Side-chain swaps in an antibody Fv against a Clostridioides FMN-binding protein

Target, the FMN-binding protein or possibly one domain of it: MVVKDIDINNVKNGIYTGSADNNLVKATVSVEVNNGKIQNINILKHDHLLGKPAEKITTSIIKQQSLDVDAITSATYSSNTIRKAVENALRKGE

Starting Fv: VH: QVQLVQSGSEVKKPGASVKVSCKASGYTFDDYLISWVRQAPGQGLEWMGWINPYSGNIKYGNNLQGRVTVTTDTSTATAYMEVRSLTSDDTAVYYCARSDVEEIVATLDVWGQGTLVTVSS VL: DVVMTQSPLSLPVTLGQPASISCRSSQSLEDSDGDTYLNWFQQRPGQSPRRLIYKGSERASGVPDRFSGSGSGTTFTLKISRVEAEDVGIYYCMQFRLYPLTFGQGTKVEIK

Predicted starting complex, target first:
């Protein structure tokens, strides 16, 4: 699945929910945007086998204010699924 | 089947703390947020915050200025809310409510029965 | 904070007649997909609130079809097509577009 970066300055203030599913991993997130910044990312669901470590990707996204972050080692499927769920949430505010 | 059962009513003096429990049953506790909402006598509803039992993430409302702590115990499927430094303005019924995760964080689809906290000198 | 303003605050109704409650927000509750970030709750006397409507217009499970929600942008309406005695209580709208989550003041529905 392809994850494209988003200019957060173009996202309206709000709370957005997004989901992604690649048949092996499913993720649902809630994202708060305020004044051009991602304020928090809350993982609501993450169906996975060994992908739990990838949940730390939300910290990287918030720190960098970008979806263009490295996947968590040994958890690439979950990392990319969470990144895609965040992209889908943010697009609702464009 | 889905249920939130709260601890009983409490009477407190100003300056004390109160801790209200909210025990969940009939669903997977970690999959849903728990919000806390209060209602002063004869008044409307005020959202106090939520906790995500899965991640430990918390969002607080604006009005209690650091006096509120929310926690969960996943092993007992129980959420807790503590209000410190109570004043008479904190007299209210306190509700827990579950948030549906179907793309909407704050649906508040299932509510506990409420816990009356009375603060009197 | 997003301010939610309900009208009327008190609504005496006649059994079997329609009732309408308005809720207005200080800013838009819609996203770019057109989803509406508004819930309606009913609180019967002495009871906990109960969700009636979510996403502005979706009826919650177990809610009778005489309840409907509509509206967009900043103006929203809850309608009861034929009021029944069990509909007595206080009705609240709530927005979840922005933190903190905020409720309207409530509309007390009572039978004349």

The site spans target strands carrying Ile15, Tyr16, Glu32 and Asn42 to His46, together with the loop residue Asn13 and the helical residues Lys52, Glu55 and Lys92. CDR-H2 lies against Asn42 and reaches Glu55, CDR-L3 runs along Asn13 to Tyr16, and CDR-L1 meets Lys92. Binder residues are marked VH or VL, and unmarked residues belong to the target. Numbering is sequential along each chain and follows no antibody scheme. All structures and binding effects are model predictions, so experiments might show otherwise.

1. The first mutant is VH Tyr54Ser + VH Ser55Asp, in CDR-H2. VH Tyr54 hydrogen-bonds to Lys52 and Glu55 and rests against the latter, while VH Ser55 only grazes Asn42. With these swaps, the binder is predicted to bind far less avidly than the starting design, which remains the current lead. No reliable pose emerges. Serine is probably too short to reach the helix, although either swap could be responsible.

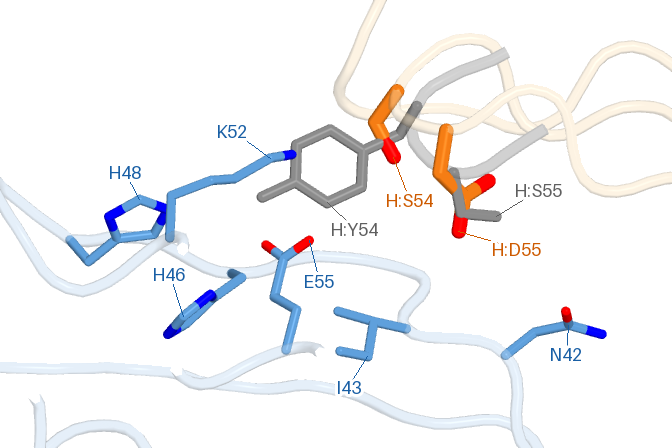
VH Tyr54Ser + VH Ser55Asp near Asn42, Lys52 and Glu55, with old side chains gray, new ones orange and target residues blue. The close-ups each come from a single predicted structure, whose polar contacts are dashed; the discussion ignores those that don't recur across predictions.

2. VH Tyr54Arg + VL Asp33Gly replaces the same tyrosine and a CDR-L1 aspartate that brushes Lys92. The predicted hold on the target is far looser, and the mutant cannot be placed with confidence. Arginine has length and hydrogen-bond donors, but it lacks a ring and may be repelled by Lys52. The glycine could also loosen its loop.

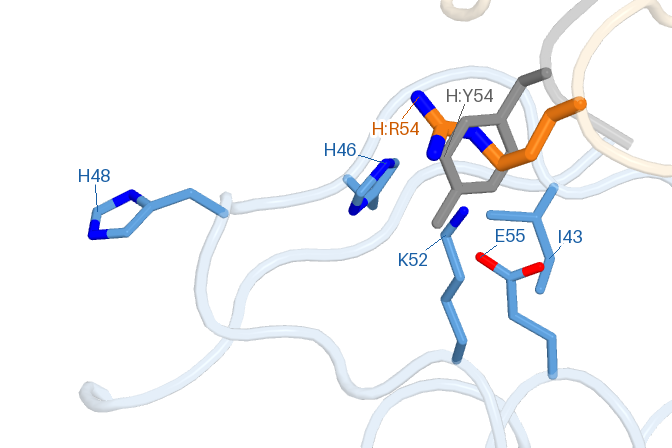
VH Tyr54Arg beside target His46, Lys52 and Glu55.

3. VH Tyr54Asp changes only the residue that bonds to Lys52 and Glu55. The swap severely compromises predicted affinity and leaves no dependable pose. Here the loss belongs to one position. Small, positive and negative replacements have all fared badly, the first two alongside other swaps, which suggests that the site suits tyrosine's combination of ring and hydroxyl.

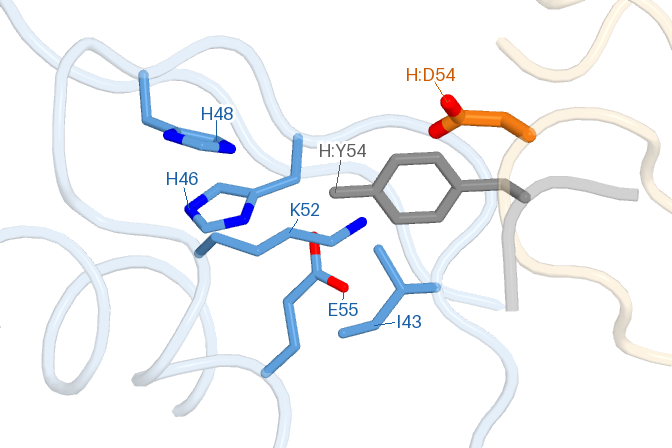
VH Tyr54Asp with target Ile43, His46, Lys52 and Glu55.

4. VL Asp31Tyr + VL Arg97Leu alters CDR-L1 and CDR-L3. VL Asp31 lies against Lys92, while VL Arg97 pairs its backbone with that of Ile15 and both leans on and hydrogen-bonds to Tyr16. Computed binding is sharply down against the current lead. The new contacts are uncertain. A bulky ring in place of an acid may fit poorly beside Lys92, but the swaps are not separated.

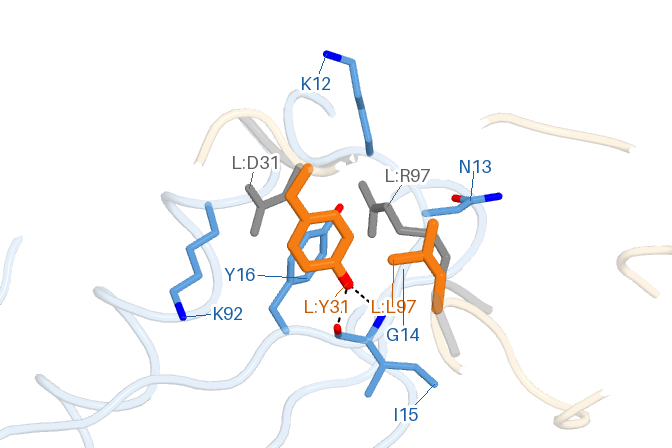
VL Asp31Tyr + VL Arg97Leu with target Ile15, Tyr16 and Lys92.

5. VH Leu33Tyr + VH Asn52Ser changes a CDR-H1 leucine that sits on Leu44 and a CDR-H2 asparagine that hydrogen-bonds to Asn42 and the Ile43 backbone. With this pair, the binder is expected to bind much less avidly. It finds no convincing pose. Tyrosine may crowd Leu44, and the serine's share in the loss is unknown.

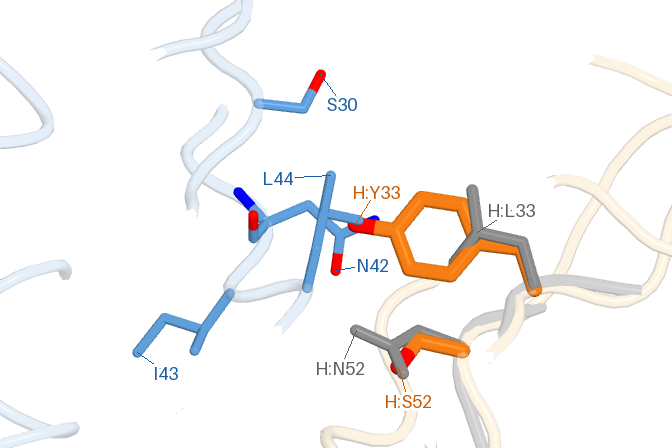
VH Leu33Tyr + VH Asn52Ser laid onto the earlier design's pose, near target Asn42, Ile43 and Leu44.

6. VH Leu33Val + VL Leu98Thr shortens the leucine on Leu44 and a CDR-L3 leucine that covers Asn13 and Gly14. The modelled hold is far looser, with no trustworthy placement. Both new side chains branch close to the backbone and may fall short of the surfaces the leucines reach.

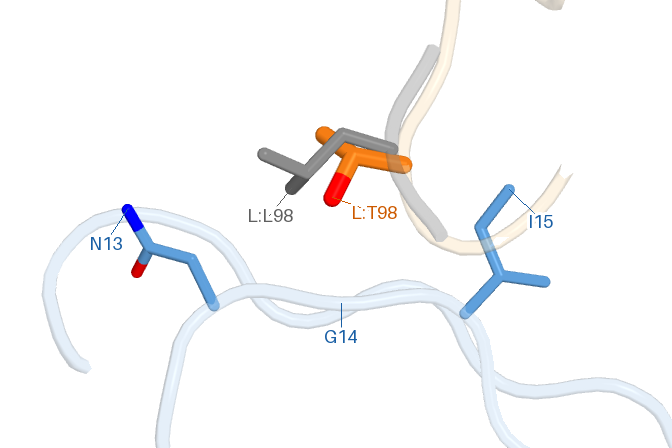
VL Leu98Thr laid onto the earlier design's pose, near target Asn13, Gly14 and Ile15.

7. In VL Asp33Asn + VL Tyr99Ser, the old aspartate scarcely meets Lys92, and the old tyrosine, in CDR-L3, lies across Ile15 and Glu32. The pair greatly compromises predicted affinity, and the binding geometry is unresolved. Loss of aromatic cover over the nonpolar Ile15 is a plausible cause, though neither swap is tested alone.

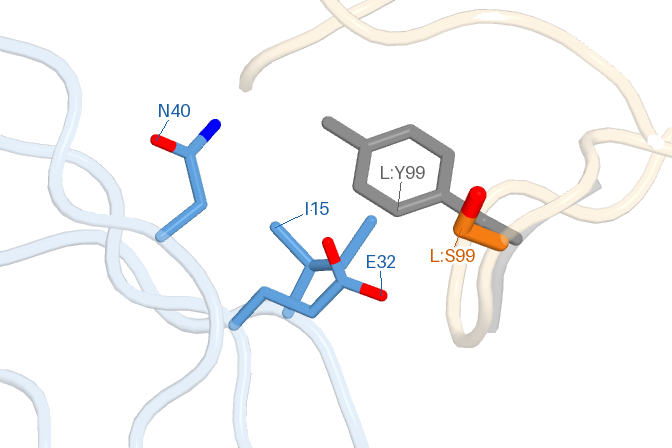
VL Tyr99Ser beside target Ile15, Glu32 and Asn40.

8. VL Arg97Met replaces the arginine that bonds to the Ile15 backbone and to Tyr16. Predicted binding is up, and this mutant becomes the current lead. Methionine keeps the backbone pairing and the packing against Tyr16 but gives up the hydrogen bond to that residue. Elsewhere, VH Tyr54 gains contact with Ile43. A flexible, uncharged chain may suit the Tyr16 ring because it packs there without the cost of partly burying a charge.

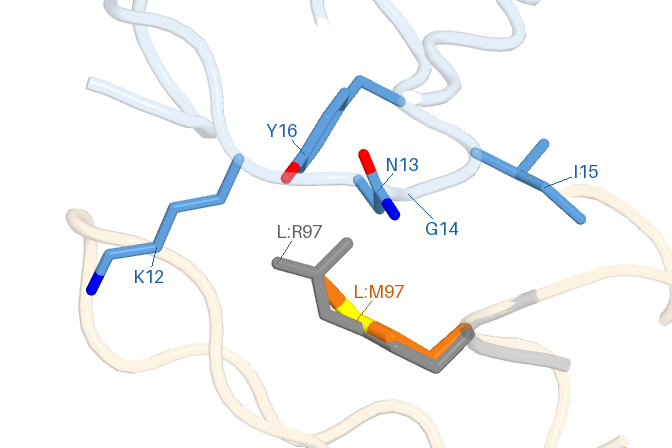
VL Arg97Met beside target Lys12, Ile15 and Tyr16.

9. VH Asn57Asp + VL Asp33Tyr changes a CDR-H2 asparagine hydrogen-bonded to Asn42 and the aspartate at the edge of Lys92. With both, the binder is predicted to bind more avidly, and they join VL Met97 in the current lead. VH Asp57 keeps the bond and now also presses against Asn42, while VL Tyr33 lies along Lys92. VH Tyr54 gains a bond to the His46 backbone, but VH Asn52 leaves Asn42 and VH Leu33 eases off Leu44. A carboxylate may accept the Asn42 hydrogen bond more strongly, and a ring can cover lysine's hydrocarbon stem. This mutant cannot distinguish the two explanations.

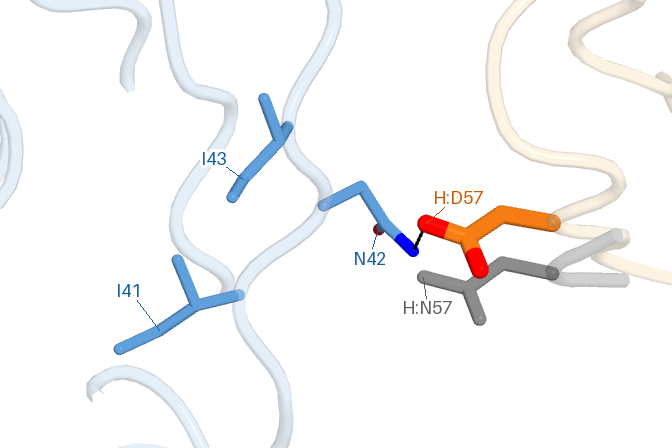
VH Asn57Asp beside target Ile41, Asn42 and Ile43.

10. VH Ile104Leu + VH Ala106Ser changes CDR-H3 residues that have no persistent target contact. The predicted hold is neither appreciably tighter nor looser, so the current lead stands. The new residues also stay clear of the target, which probably explains the tolerance.

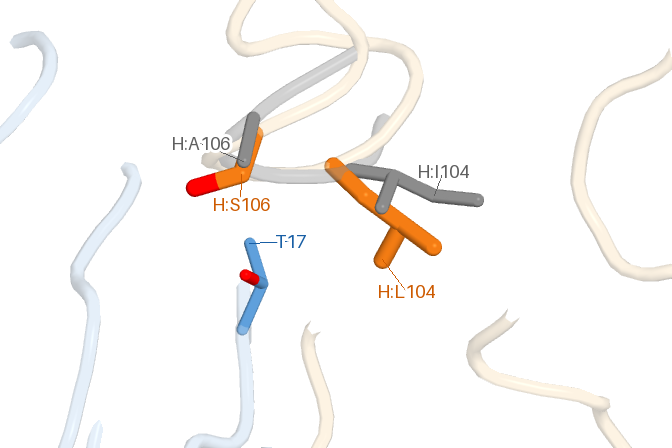
VH Ile104Leu + VH Ala106Ser with target Thr17.

11. VH Asp30Thr + VL Leu98Gln replaces a CDR-H1 residue with no stable contact and the leucine over Asn13 and Gly14. The pair compromises computed affinity and is dropped. VH Thr30 stays off the target, VL Gln98 keeps Asn13 but loses Gly14, and VH Asp57 no longer packs against Asn42. As with threonine in mutant 6, a polar side chain may serve less well at VL 98, although both results involve a second swap.

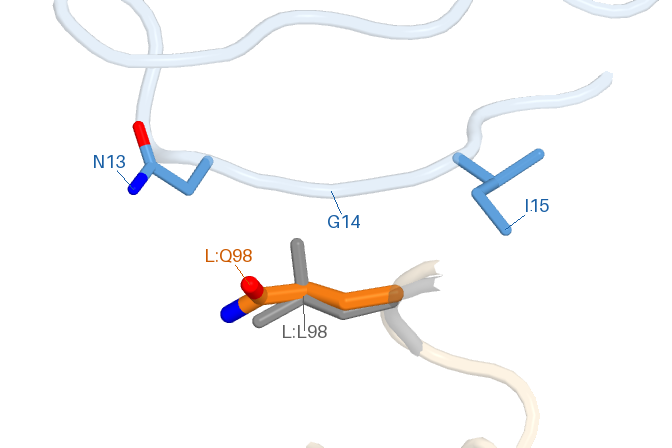
VL Leu98Gln beside target Asn13, Gly14 and Ile15.

12. VH Ile104Leu alone exchanges an isoleucine with no lasting contact for its isomer. Predicted binding is essentially flat against the current lead, which is kept. The leucine just skims Thr17, and a backbone hydrogen bond appears between VL Glu30 and Lys12. Neither contact seems to matter much.

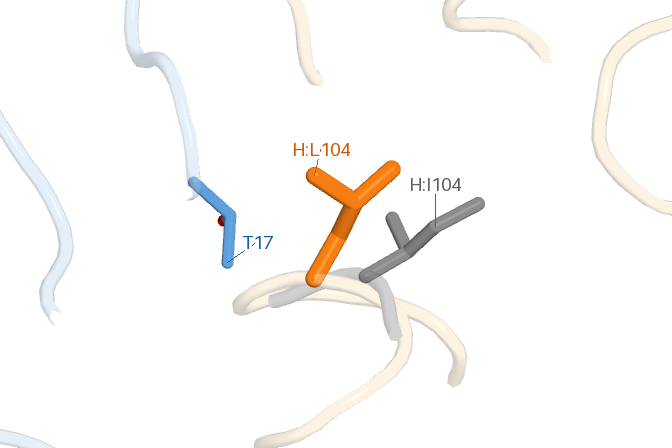
VH Ile104Leu near target Thr17.

13. VH Leu33Asp + VL Tyr33Glu puts acids in place of a leucine that now only grazes Leu44 and the tyrosine on Lys92. With these swaps, the binder is expected to bind far less avidly. No credible pose is obtained. Glutamate could in principle pair with Lys92, so a charge beside the nonpolar Leu44 is the likelier, though unproven, cause.

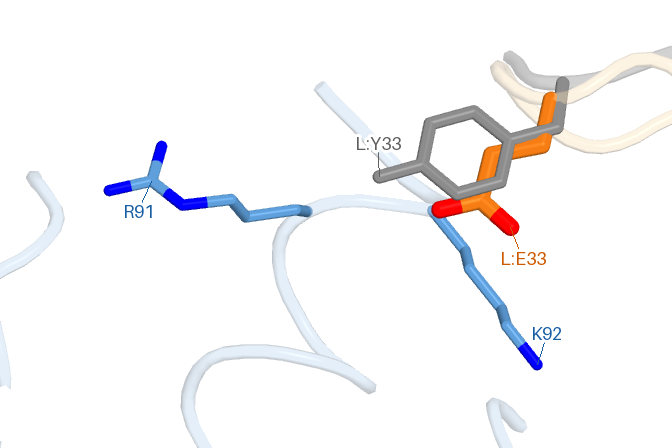
VL Tyr33Glu laid onto the earlier design's pose, near target Arg91 and Lys92.

14. VH Leu33Arg + VH Val101Leu changes the same leucine at the fringe of Leu44 and a CDR-H3 valine that sits against that residue. The computed hold is much looser, and the pose is uncertain. Both replacements are larger and may overfill the space around Leu44, and arginine also brings positive charge to a strand that carries Lys45.

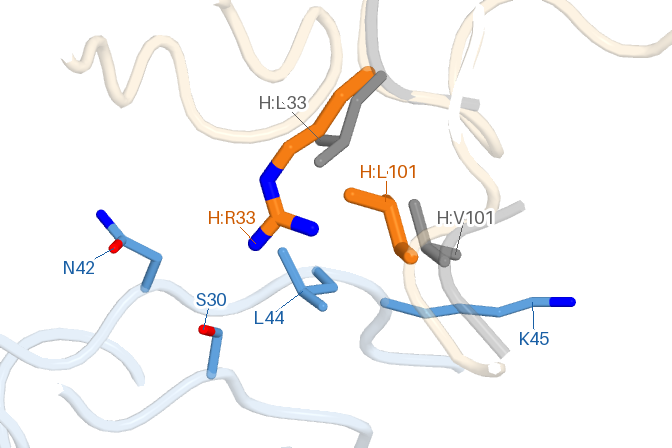
VH Leu33Arg + VH Val101Leu laid onto the earlier design's pose, near target Asn42, Leu44 and Lys45.

15. VH Asn52Asp + VL Tyr33Asp replaces the asparagine bonded to the Ile43 backbone and the tyrosine lying along Lys92. The pair lowers predicted affinity and is not kept. VH Asp52 makes only glancing contact with Ile43 and Leu44, as does VL Asp33 with Lys92. An unpaired carboxylate beside this nonpolar stretch may be costly, though this mutant alone cannot apportion the loss.

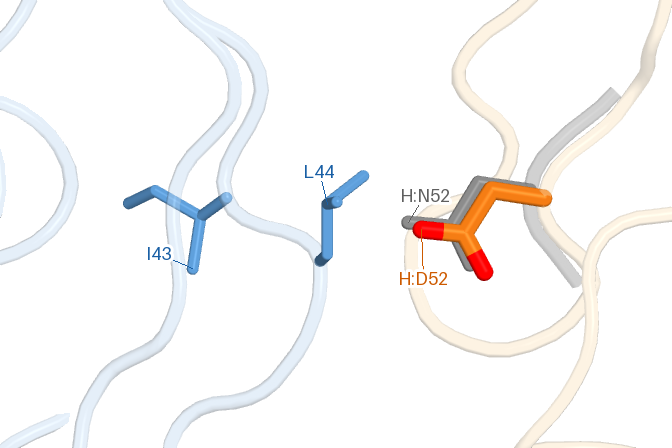
VH Asn52Asp beside target Ile43 and Leu44.

16. VH Asn52Ala + VH Ile104Gly trims the asparagine bonded to Ile43 and the CDR-H3 isoleucine that has no regular partner. Modelled binding is up, and both swaps enter the current lead. VH Ala52 only brushes Leu44, and VH Gly104 only brushes Thr17. VH Tyr54, however, now settles along Ile43, Leu44 and Lys45, while VL Leu98 loses Gly14. Smaller side chains may let the loops seat more closely, though neither swap is isolated. The VH Asn52 hydrogen bond appears dispensable, so its loss alone is unlikely to explain mutant 15.

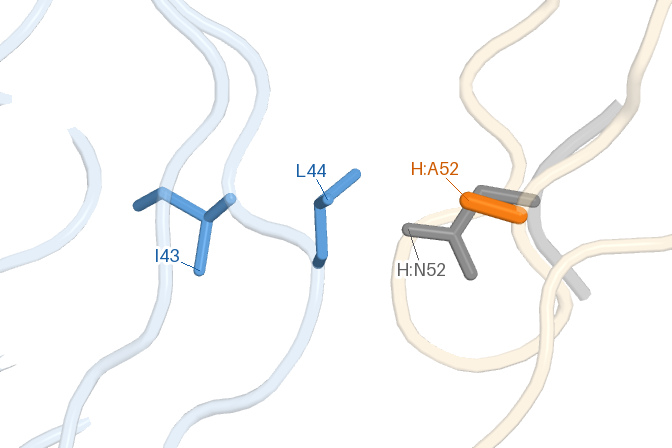
VH Asn52Ala beside target Ile43 and Leu44.

17. VL Tyr33Asp returns the tyrosine on Lys92 to the starting residue. With this swap, the binder is predicted to bind about as before, and the current lead keeps its tyrosine. The aspartate hardly reaches Lys92, so the ring's packing seems to add little. If that holds in the earlier backgrounds, VH Asn57Asp probably drives the gain in mutant 9, and VH Asn52Asp the loss in mutant 15.

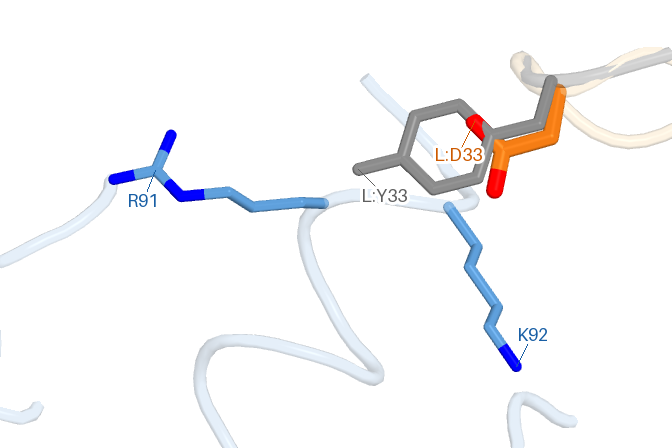
VL Tyr33Asp beside target Arg91 and Lys92.

The best design overall is mutant 16, which is predicted to bind far better than the starting Fv. It carries VH Asn52Ala + VH Asn57Asp + VH Ile104Gly + VL Asp33Tyr + VL Arg97Met.

Final Fv: VH: QVQLVQSGSEVKKPGASVKVSCKASGYTFDDYLISWVRQAPGQGLEWMGWIAPYSGDIKYGNNLQGRVTVTTDTSTATAYMEVRSLTSDDTAVYYCARSDVEEGVATLDVWGQGTLVTVSS VL: DVVMTQSPLSLPVTLGQPASISCRSSQSLEDSYGDTYLNWFQQRPGQSPRRLIYKGSERASGVPDRFSGSGSGTTFTLKISRVEAEDVGIYYCMQFMLYPLTFGQGTKVEIK

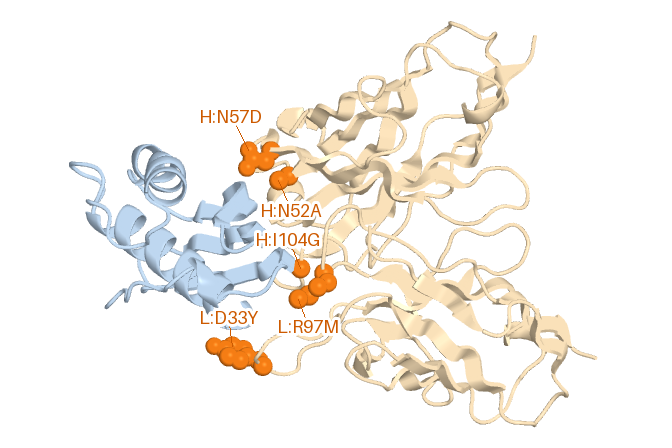
The whole final complex, with the target pale blue, the binder pale orange and side chains that differ from the start as orange spheres.

The final interface is modelled with confidence, and unchanged residues carry much of it. VH Trp50 rests on Asn42, and VH Val101 meets Thr28, Leu44 and Lys45. Salt bridges join VH Asp31 to Lys45 and VH Lys59 to Glu32. VH Glu102 hydrogen-bonds to Ser19 and Thr28, and VL Ser32 to the backbone of Lys92 and Glu94.

The predictions most clearly favor tyrosine at VH 54, where it lies along Ile43 to His46 and bonds to Glu55, and methionine over arginine at VL 97, where it packs against Tyr16 and keeps the backbone pairing with Ile15. On the weaker evidence of paired swaps, they favor aspartate at VH 57 facing Asn42, small uncharged residues at VH 52 and VH 104, and the nonpolar VH Leu33 and VH Val101 around Leu44. The same kind of evidence supports keeping VL Asp31 by Lys92, VL Leu98 on Asn13 and the VL Tyr99 ring over Ile15, whereas VL 33 accepts tyrosine or aspartate. The changes to avoid, by these predictions, are removing the ring at VH 54 or VL 99, making VL 98 polar, and adding charge or bulk next to Leu44.